# Mutations at the interface of a nanobody designed against MutT

The target is the 8-oxo-dGTP pyrophosphatase MutT, a NUDIX enzyme from Saccharospirillaceae: MTNAIEFRQKLITSLDQHRPRIVPQASSYAAVLVPMLLGDEPEVLLTVRAAHLKSHPGEVSFPGGMSEQVDASRLHTALRETHEEVGIAPHLFKSVGQLSTVVSRAGFQVFPIVGVADEPVNTTANDDEIAEIFTVPWQFFAQEAPELKKVTRGSMELYIPHFYYQDKHIWGLTAMVLLELINLVEGTQWPVPDFSKLL

The starting binder is a 115-residue nanobody (VHH): QVQLQESGGGLVQAGGSLRLSCAASGSVGNILQYTWYRQAPGKQREWVATMFFDDFAMYASSVEGRFTLSRDNAKNTVYLQMNSLKPEDTAVYYCNLATPSGDYWGQGTQVTVSS

A model of the two together, with the target as the first chain:
């Protein structure tokens, strides 16, 4: 309880002071919600993507998806897709800041938005898109260093973060978003790769 | 340090309209969201509508199309325009203001819709 109150303040203050790198929005982009669940112990909500999906099947990701014409903003996209995929009503999240745009190796833009739920939420996986919903205690990210794995593309070397939590492998774009948030909240200096400079 | 003042409630006949106001004063700071809830006697408190920071609003299905949120940033005030009121809209309406330091609640304002 006390830990969650202190964490909430630290999270919101860090994001308020943060100046994320936001790339110019392409006509086709995605937004994700970084869902911070603030119960007795702060947790990050994540999903395992359904095995039949074309992109990144079976991988760990934040809830989110492609923008649609009905969306008023990136926030709207993130909240709508989260509701569709994991069944949490949009009003249960308070938007507390943005993180830097992550760009896939194919140039696909993802805009991460941090949302806080101060009260318990119920989840229901959309089996068409989501194989599993799970949470990771923030303390895991506060205490465990990522494994940084080198990837070479052309003449460029990048270090991709990897986290291993129980039977879950959190890596790639998802881990890059988490690593930026970890640096902000915990005051660490882990290198976060920026694929946007490859394009 | 933040105080909320709700107003605009009252007695109205079915089909009528009311506009609720929620004005924030004091050291308001950065407002994250405004939310309206309502609670009828003997029922659980129910979400009505939320105004997000970027002026995006969402509504409960029971009020969508009849209720409209708007705000005046200069006055730190959110408004709930309630049209086509029904007896089942009878409740105490509460304003909630989310800020970085926590949530603030108003005292509630009674809305009574008679047949």
């Amino acid at each position: 309880m006390t830990n969650a109150i202190e964490f909430r303040q630290k999270l919101i203050t860090s994001l308020d002071q943060h100046r994320p790198r936001i790339v110019p929005q392409a006509s086709s982009y995605a937004a994700v919600l970084v869902p911070m669940l603030l119960g007795d112990e702060p947790e990050v909500l994540l999903t395992v993507r359904a095995a039949h999906l074309k992109s990144h099947p079976g991988e760990v990701s934040f809830p989110g998806g492609m923008s649609e014409q009905v969306d008023a903003s990136r926030l709207h996209t993130a909240l709508r897709e989260t509701h569709e995929e994991v069944g949490i009503a949009p009003h249960l999240f308070k938007s507390v800041g943005q993180l830097s745009t992550v760009v896939s190796r194919a140039g696909f833009q993802v805009f991460p938005i941090v949302g806080v739920a101060d009260e318990p939420v119920n989840t229901t996986a959309n089996d068409d898109e989501i194989a599993e919903i799970f949470t990771v205690p923030w303390q895991f990210f506060a205490q465990e260093a990522p494994e940084l794995k080198k990837v070479t593309r052309g003449s460029m070397e990048l270090y991709i973060p990897h986290f291993y939590y129980q039977d879950k492998h959190i890596w790639g774009l998802t881990a890059m978003v988490l690593l930026e948030l970890i640096n902000l909240v915990e005051g660490t200096q882990w290198p976060v790769p920026d694929f946007s400079k490859l394009l | 340090q933040v105080q909320l003042q709700e107003s605009g409630g009252g007695l109205v006949q079915a089909g009528g309209s009311l506009r609720l106001s929620c004005a924030a004063s004091g050291s308001v700071g950065n407002i994250l969201q405004y939310t309206w809830y309502r609670q009828a006697p003997g029922k659980q408190r129910e979400w009505v509508a939320t105004m997000f920071f970027d002026d995006f609003a969402m509504y409960a299905s029971s009020v969508e199309g009849r209720f409209t949120l708007s705000r005046d940033n200069a006055k730190n005030t959110v408004y709930l325009q309630m049209n086509s009121l029904k007896p089942e809209d009878t409740a105490v309406y509460y304003c909630n203001l989310a800020t970085p330091s926590g949530d603030y609640w108003g005292q509630g304002t009674q809305v009574t819709v008679s047949s």

The site spans target helix residues around L75 and H91, a strand carrying K94, another helix bearing R8 and I12, and nearby loops. The nanobody's CDR2 covers the surface around target L75, L79 and P90, CDR1 meets the strand, and CDR3 reaches both K94 and R8. Numbering is sequential along each chain and follows no antibody scheme. All structures and effects on binding are computed, not measured.

## D103E

Binder D103, in CDR3, forms a salt bridge with target K94 and lies near the like charge of target D118. Lengthening it to glutamate sends computed binding sharply down. The mutant cannot be placed reliably on the target, so there are no contacts to explain the drop.

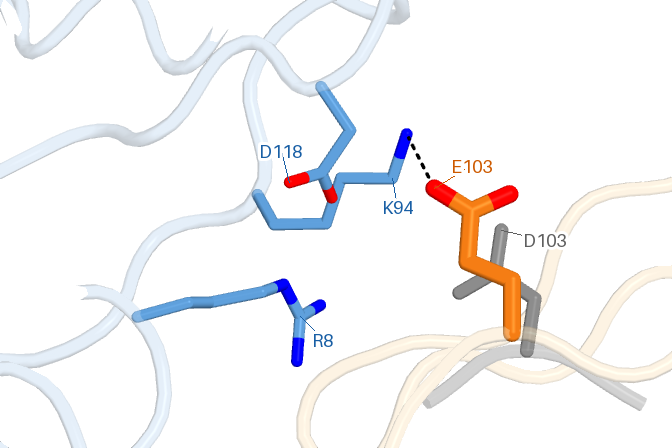
D103E, with the old side chain in gray, the new one in orange, and target R8, K94 and D118 in blue. Only one of the repeated predictions is pictured each time, with dashes for its possible hydrogen bonds; the text counts only contacts that most of the models share.

## M58F

In CDR2, binder M58 rests against target P90. With phenylalanine here, predicted affinity is far lower. The modelled complex is uncertain, though a rigid ring may fit poorly where flexible methionine can adapt.

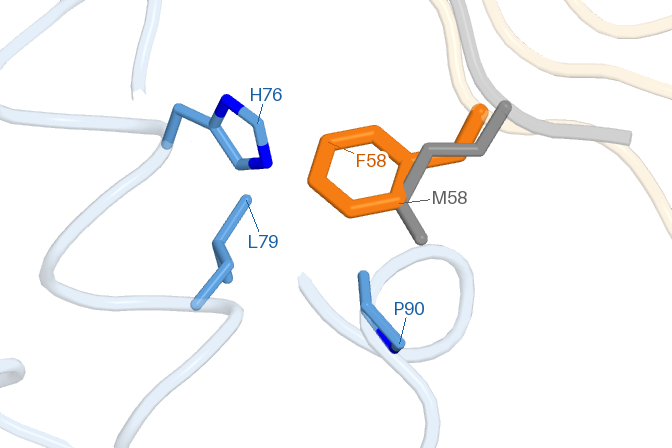
M58F beside target H76, L79 and P90.

## D54E

Binder D54, also in CDR2, hydrogen bonds to S73 in a target loop. Computed binding rises greatly with glutamate, and this mutant becomes the best design so far.

E54 keeps the bond to S73. Elsewhere, binder Q33 trades a hydrogen bond to the backbone of target S95 for one to that of H91, while framework residues Y37 and W47 gain contact with target H91 and P90, respectively. The extra methylene may let the nanobody hold S73 while settling more closely around H91.

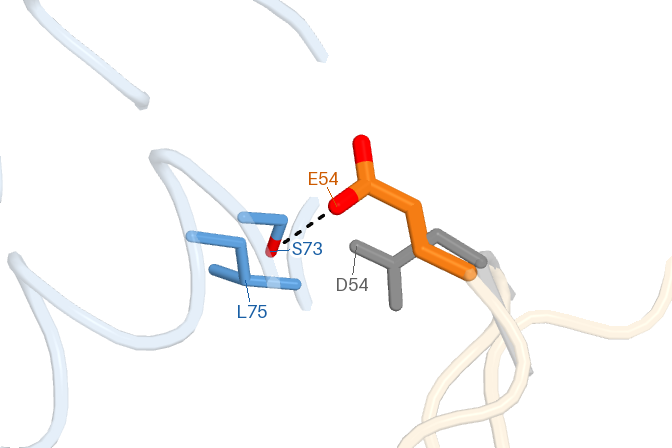
D54E with target S73 and L75.

## P100K

Binder P100, in CDR3, touches target I12 and hydrogen bonds through its backbone to target R8. Lysine gives higher predicted affinity, making D54E+P100K the best design so far and the background for further mutation.

K100 preserves both interactions and adds a salt bridge to target D16, and binder T35 comes into contact with target H91. Lysine probably suits this helix because its hydrocarbon stem can lie along I12 while its charged tip reaches the aspartate one turn away.

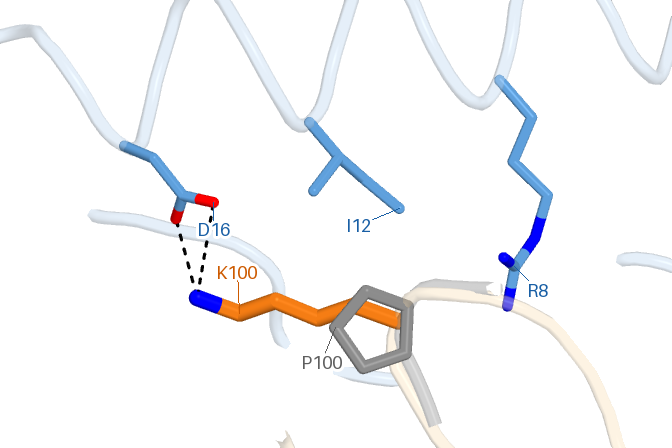
P100K alongside target R8, I12 and D16.

## D103A

Alanine removes the carboxylate of binder D103, which still pairs with target K94 near target D118. Computed binding is essentially unchanged, and the mutation is not kept. A103 makes no persistent contact with the target. Relief from repulsion by D118 may offset the lost salt bridge, or the bridge may simply contribute little.

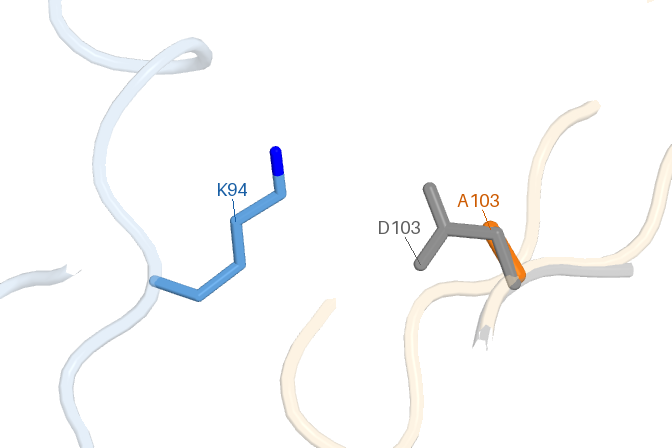
D103A and target K94.

## L32P

In the best design so far, binder L32 of CDR1 lies against target K94. Proline lowers predicted affinity steeply. P32 has no lasting contact with the target, and neighbouring Q33 also loses its packing against K94, despite gaining a hydrogen bond to the backbone of target F93. Leucine probably helps cover the aliphatic part of K94 and holds Q33 in position.

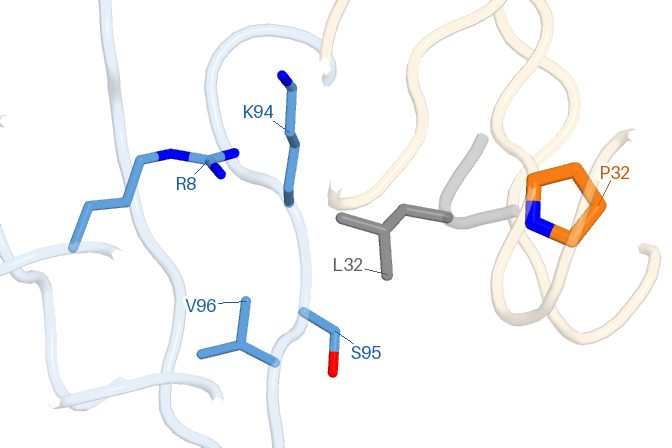
L32P near target R8, K94, S95 and V96.

## T35A

Binder T35, in CDR1, touches target H91. When it is trimmed to alanine, computed binding goes far down. A35 no longer makes steady contact, and the Q33 bond to the H91 backbone disappears, as do the contacts of binder Y37 with H91 and binder W47 with target P90. Threonine appears to support the fit of this whole region.

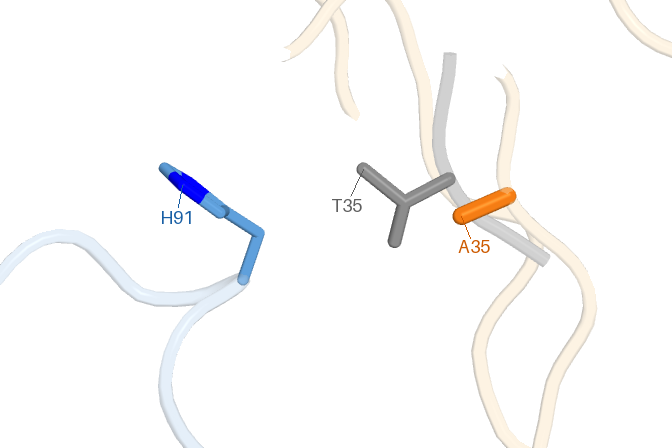
T35A with target H91.

## F52M

The ring of binder F52, in CDR2, sits on target L75, L79 and P90. Predicted affinity is much lower for the methionine mutant. M52 reaches only L75, and binder T35, W47 and M58 lose contact with target H91, P90 and H76, respectively. A narrow hydrophobic chain apparently cannot replace a broad ring across this patch.

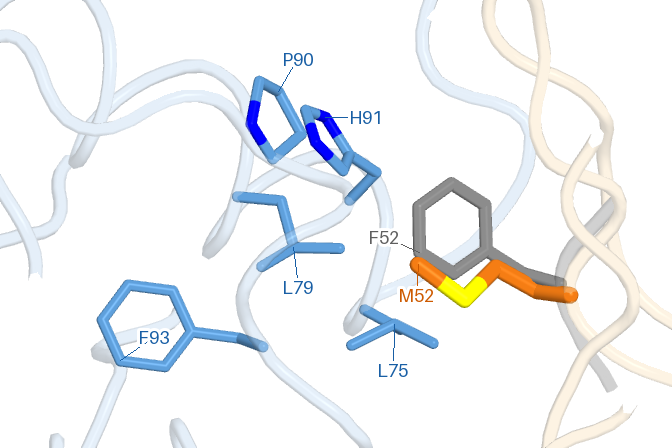
F52M among target L75, L79, P90, H91 and F93.

## T50K

Binder T50, in CDR2, also lies against target H91. Substituting lysine causes a large fall in computed binding.

K50 still touches H91 and adds hydrogen bonds to the backbone of target H91 and F93. However, binder Q33 shifts its bond from H91 to the backbone of target S95, and binder T35 and Y37 lose H91. The long side chain probably displaces its neighbours, at a cost its new bonds do not repay.

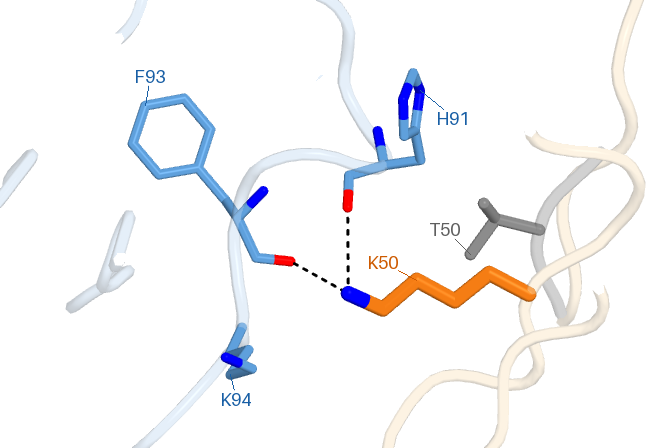
T50K beside target H91, F93 and K94.

## F56Q

Binder F56, in CDR2, contacts target A72, L75 and H76. Glutamine leaves predicted affinity far below that of the best design so far. Q56 touches target S73 and L75 and hydrogen bonds to S73, while binder E54 loses its own bond to that serine. Binder T35 and T50 also part from target H91. The amide likely covers the surface less well than the ring and may compete with E54.

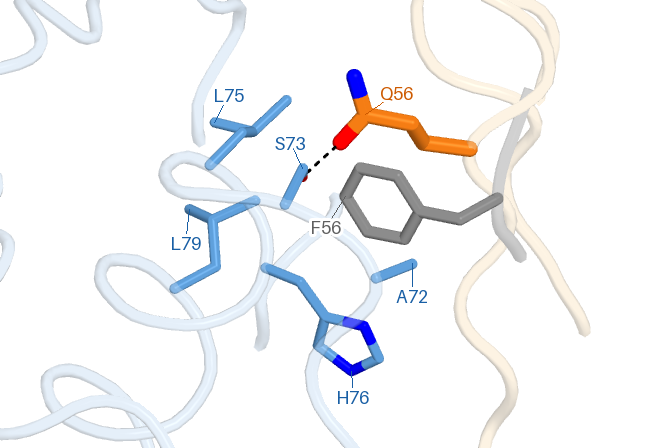
F56Q with target A72, S73, L75, H76 and L79.

## A98E

The methyl group of binder A98, in CDR3, touches target K94. Computed binding goes down with glutamate. E98 stays against K94 but forms no salt bridge and lies close to acidic target D118, while binder D103 loses its bridge to K94. Added bulk and charge repulsion are plausible causes.

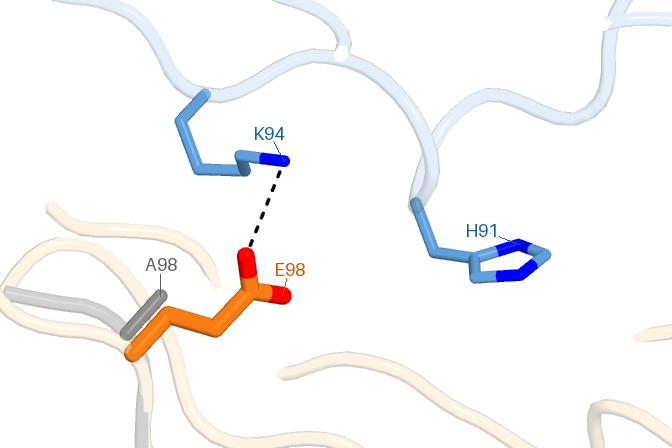
A98E near target H91 and K94.

## T50I

Isoleucine replaces binder T50, keeping a branched side chain beside target H91 but removing the hydroxyl. The result is much lower predicted affinity.

I50 retains the H91 contact, and binder Q33 gains a hydrogen bond to the backbone of target F93, but binder T35 loses H91 and binder F52 loses target P90. Together with T50K, this suggests there is little room for a residue larger than threonine, whether charged or nonpolar.

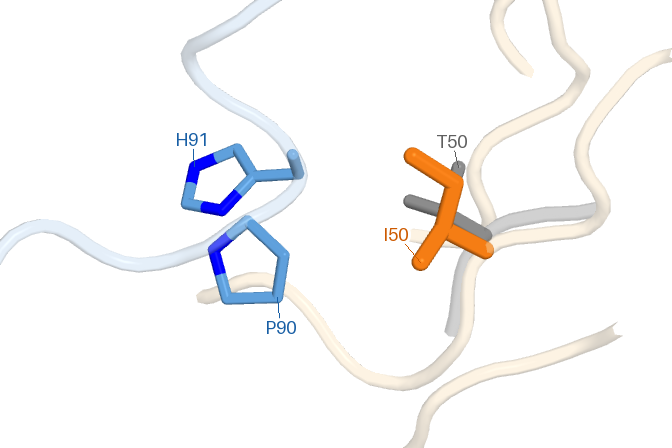
T50I with target P90 and H91.

## L32D

This mutation puts an acid in place of binder L32, which leans on target K94. Computed binding drops heavily. D32 makes no stable contact despite the nearby positive charge, and binder Q33 again loses its packing against K94. As with proline, the likely problem is the loss of leucine's nonpolar reach.

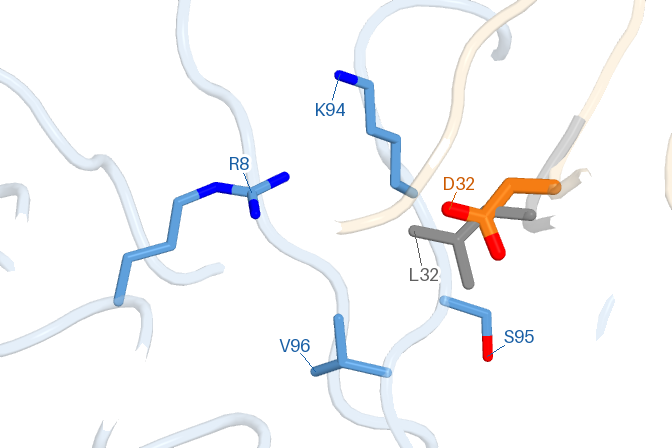
L32D alongside target R8, K94, S95 and V96.

## A98P

Proline takes the place of binder A98 against target K94. Predicted affinity is lower. P98 keeps that contact and binder Y37 gains a hydrogen bond to target H91, but binder T35 loses H91 and binder D103 loses its salt bridge.

Both mutations at position 98 break this bridge, yet D103A removes it without evident cost. A poorer fit of larger residues, or here a constrained backbone, is therefore a likelier explanation.

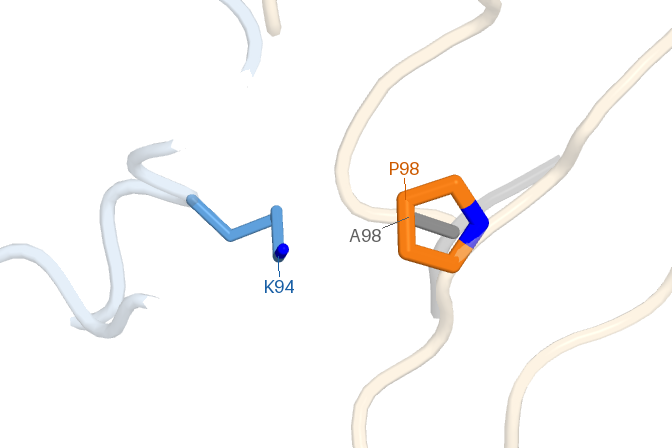
A98P and target K94.

## F53Y

Binder F53 lies in CDR2 but has no consistent contact with the target. Adding a hydroxyl to make tyrosine leaves computed binding about level, and phenylalanine is retained. Y53 likewise stays clear of the target, which probably explains the tolerance.

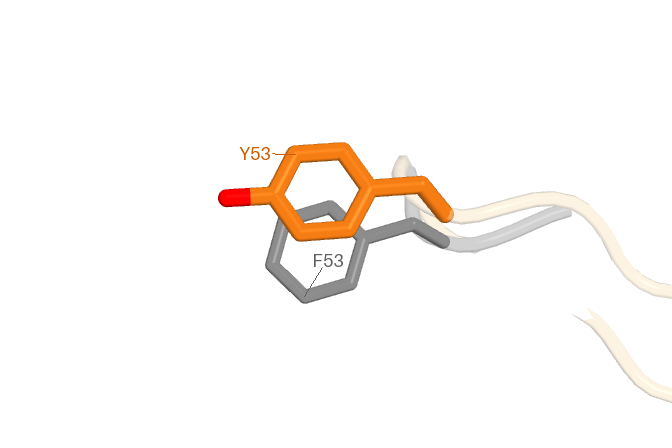
F53Y, with no target residue near enough to draw.

## F52L

Leucine replaces the binder F52 ring that spans target L75, L79 and P90. Predicted affinity falls a long way. No dependable binding arrangement emerges, so new contacts cannot be assigned. The outcome agrees with F52M in suggesting that this patch needs the size and shape of the ring as well as its hydrophobicity.

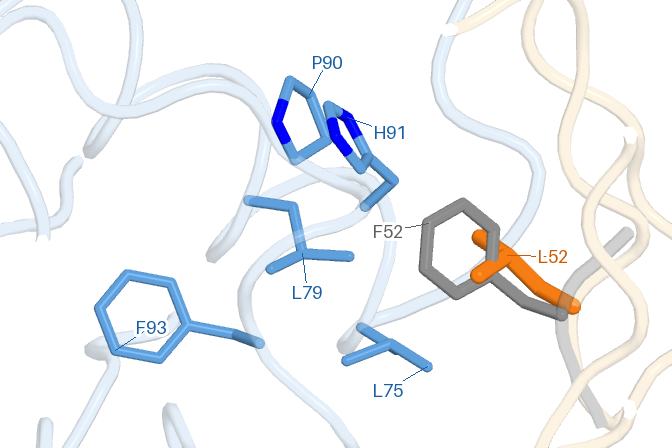
F52L among target L75, L79, P90, H91 and F93.

## D103E on D54E+P100K

Binder D103, paired with target K94 and close to target D118, is again changed to glutamate, now alongside E54 and K100. This time computed binding holds roughly steady, and the mutation is not adopted.

E103 keeps both the salt bridge and the nearby like charge. The contrast with the starting background may mean that the improved interface tolerates the change better, although the contacts do not show why.

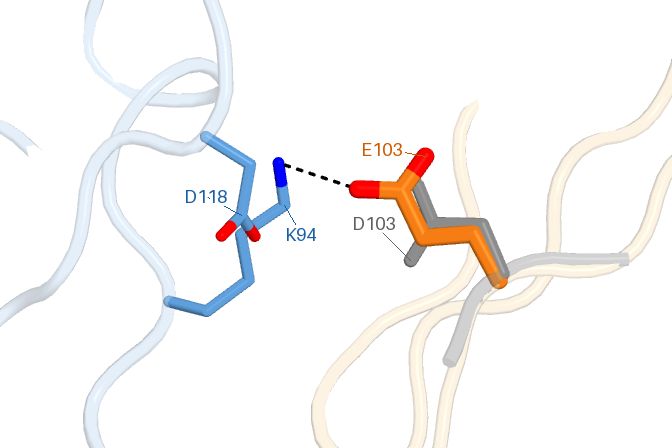
D103E with target K94 and D118.

## The resulting design

The best design overall is D54E+P100K, with a confidently modelled interface and far higher predicted affinity than the starting nanobody: QVQLQESGGGLVQAGGSLRLSCAASGSVGNILQYTWYRQAPGKQREWVATMFFEDFAMYASSVEGRFTLSRDNAKNTVYLQMNSLKPEDTAVYYCNLATKSGDYWGQGTQVTVSS

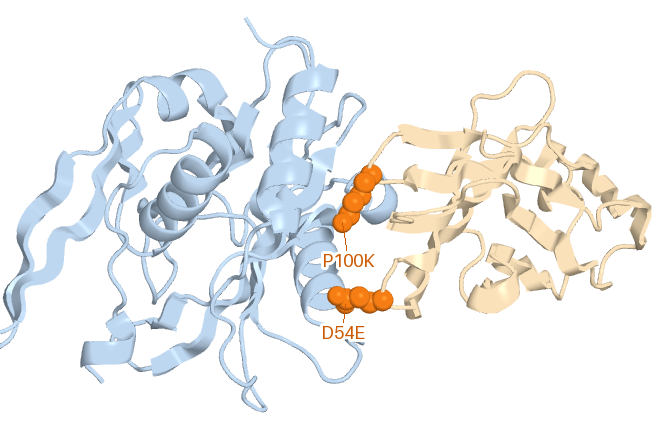
The whole complex, with the target in pale blue, the binder in pale orange, and the side chains changed by D54E+P100K as orange spheres.

## What the target wants from a binder

The predictions favor aromatic coverage of the surface around target L75, H76, L79 and P90, supplied by binder F52 and F56 with flexible M58 beside them. Around target H91, they favor threonines at binder positions 35 and 50, supported by Q33 and framework Y37 and W47. Target K94 is best met by nonpolar L32 and small A98.

Among polar contacts, the predictions prefer glutamate at binder position 54 to reach target S73, and lysine at 100 to lie along target I12 and pair with D16, while the CDR3 backbone holds target R8. Binder position 53 accepts tyrosine, and 103 accepts alanine or glutamate in the improved design.

The predictions argue against replacing the rings at binder positions 52 and 56, adding one at 58, enlarging 50 or 98, shrinking 35, or placing proline or an acid at 32 or 98. New hydrogen bonds do not raise computed binding when they come with lost packing around target H91 or K94.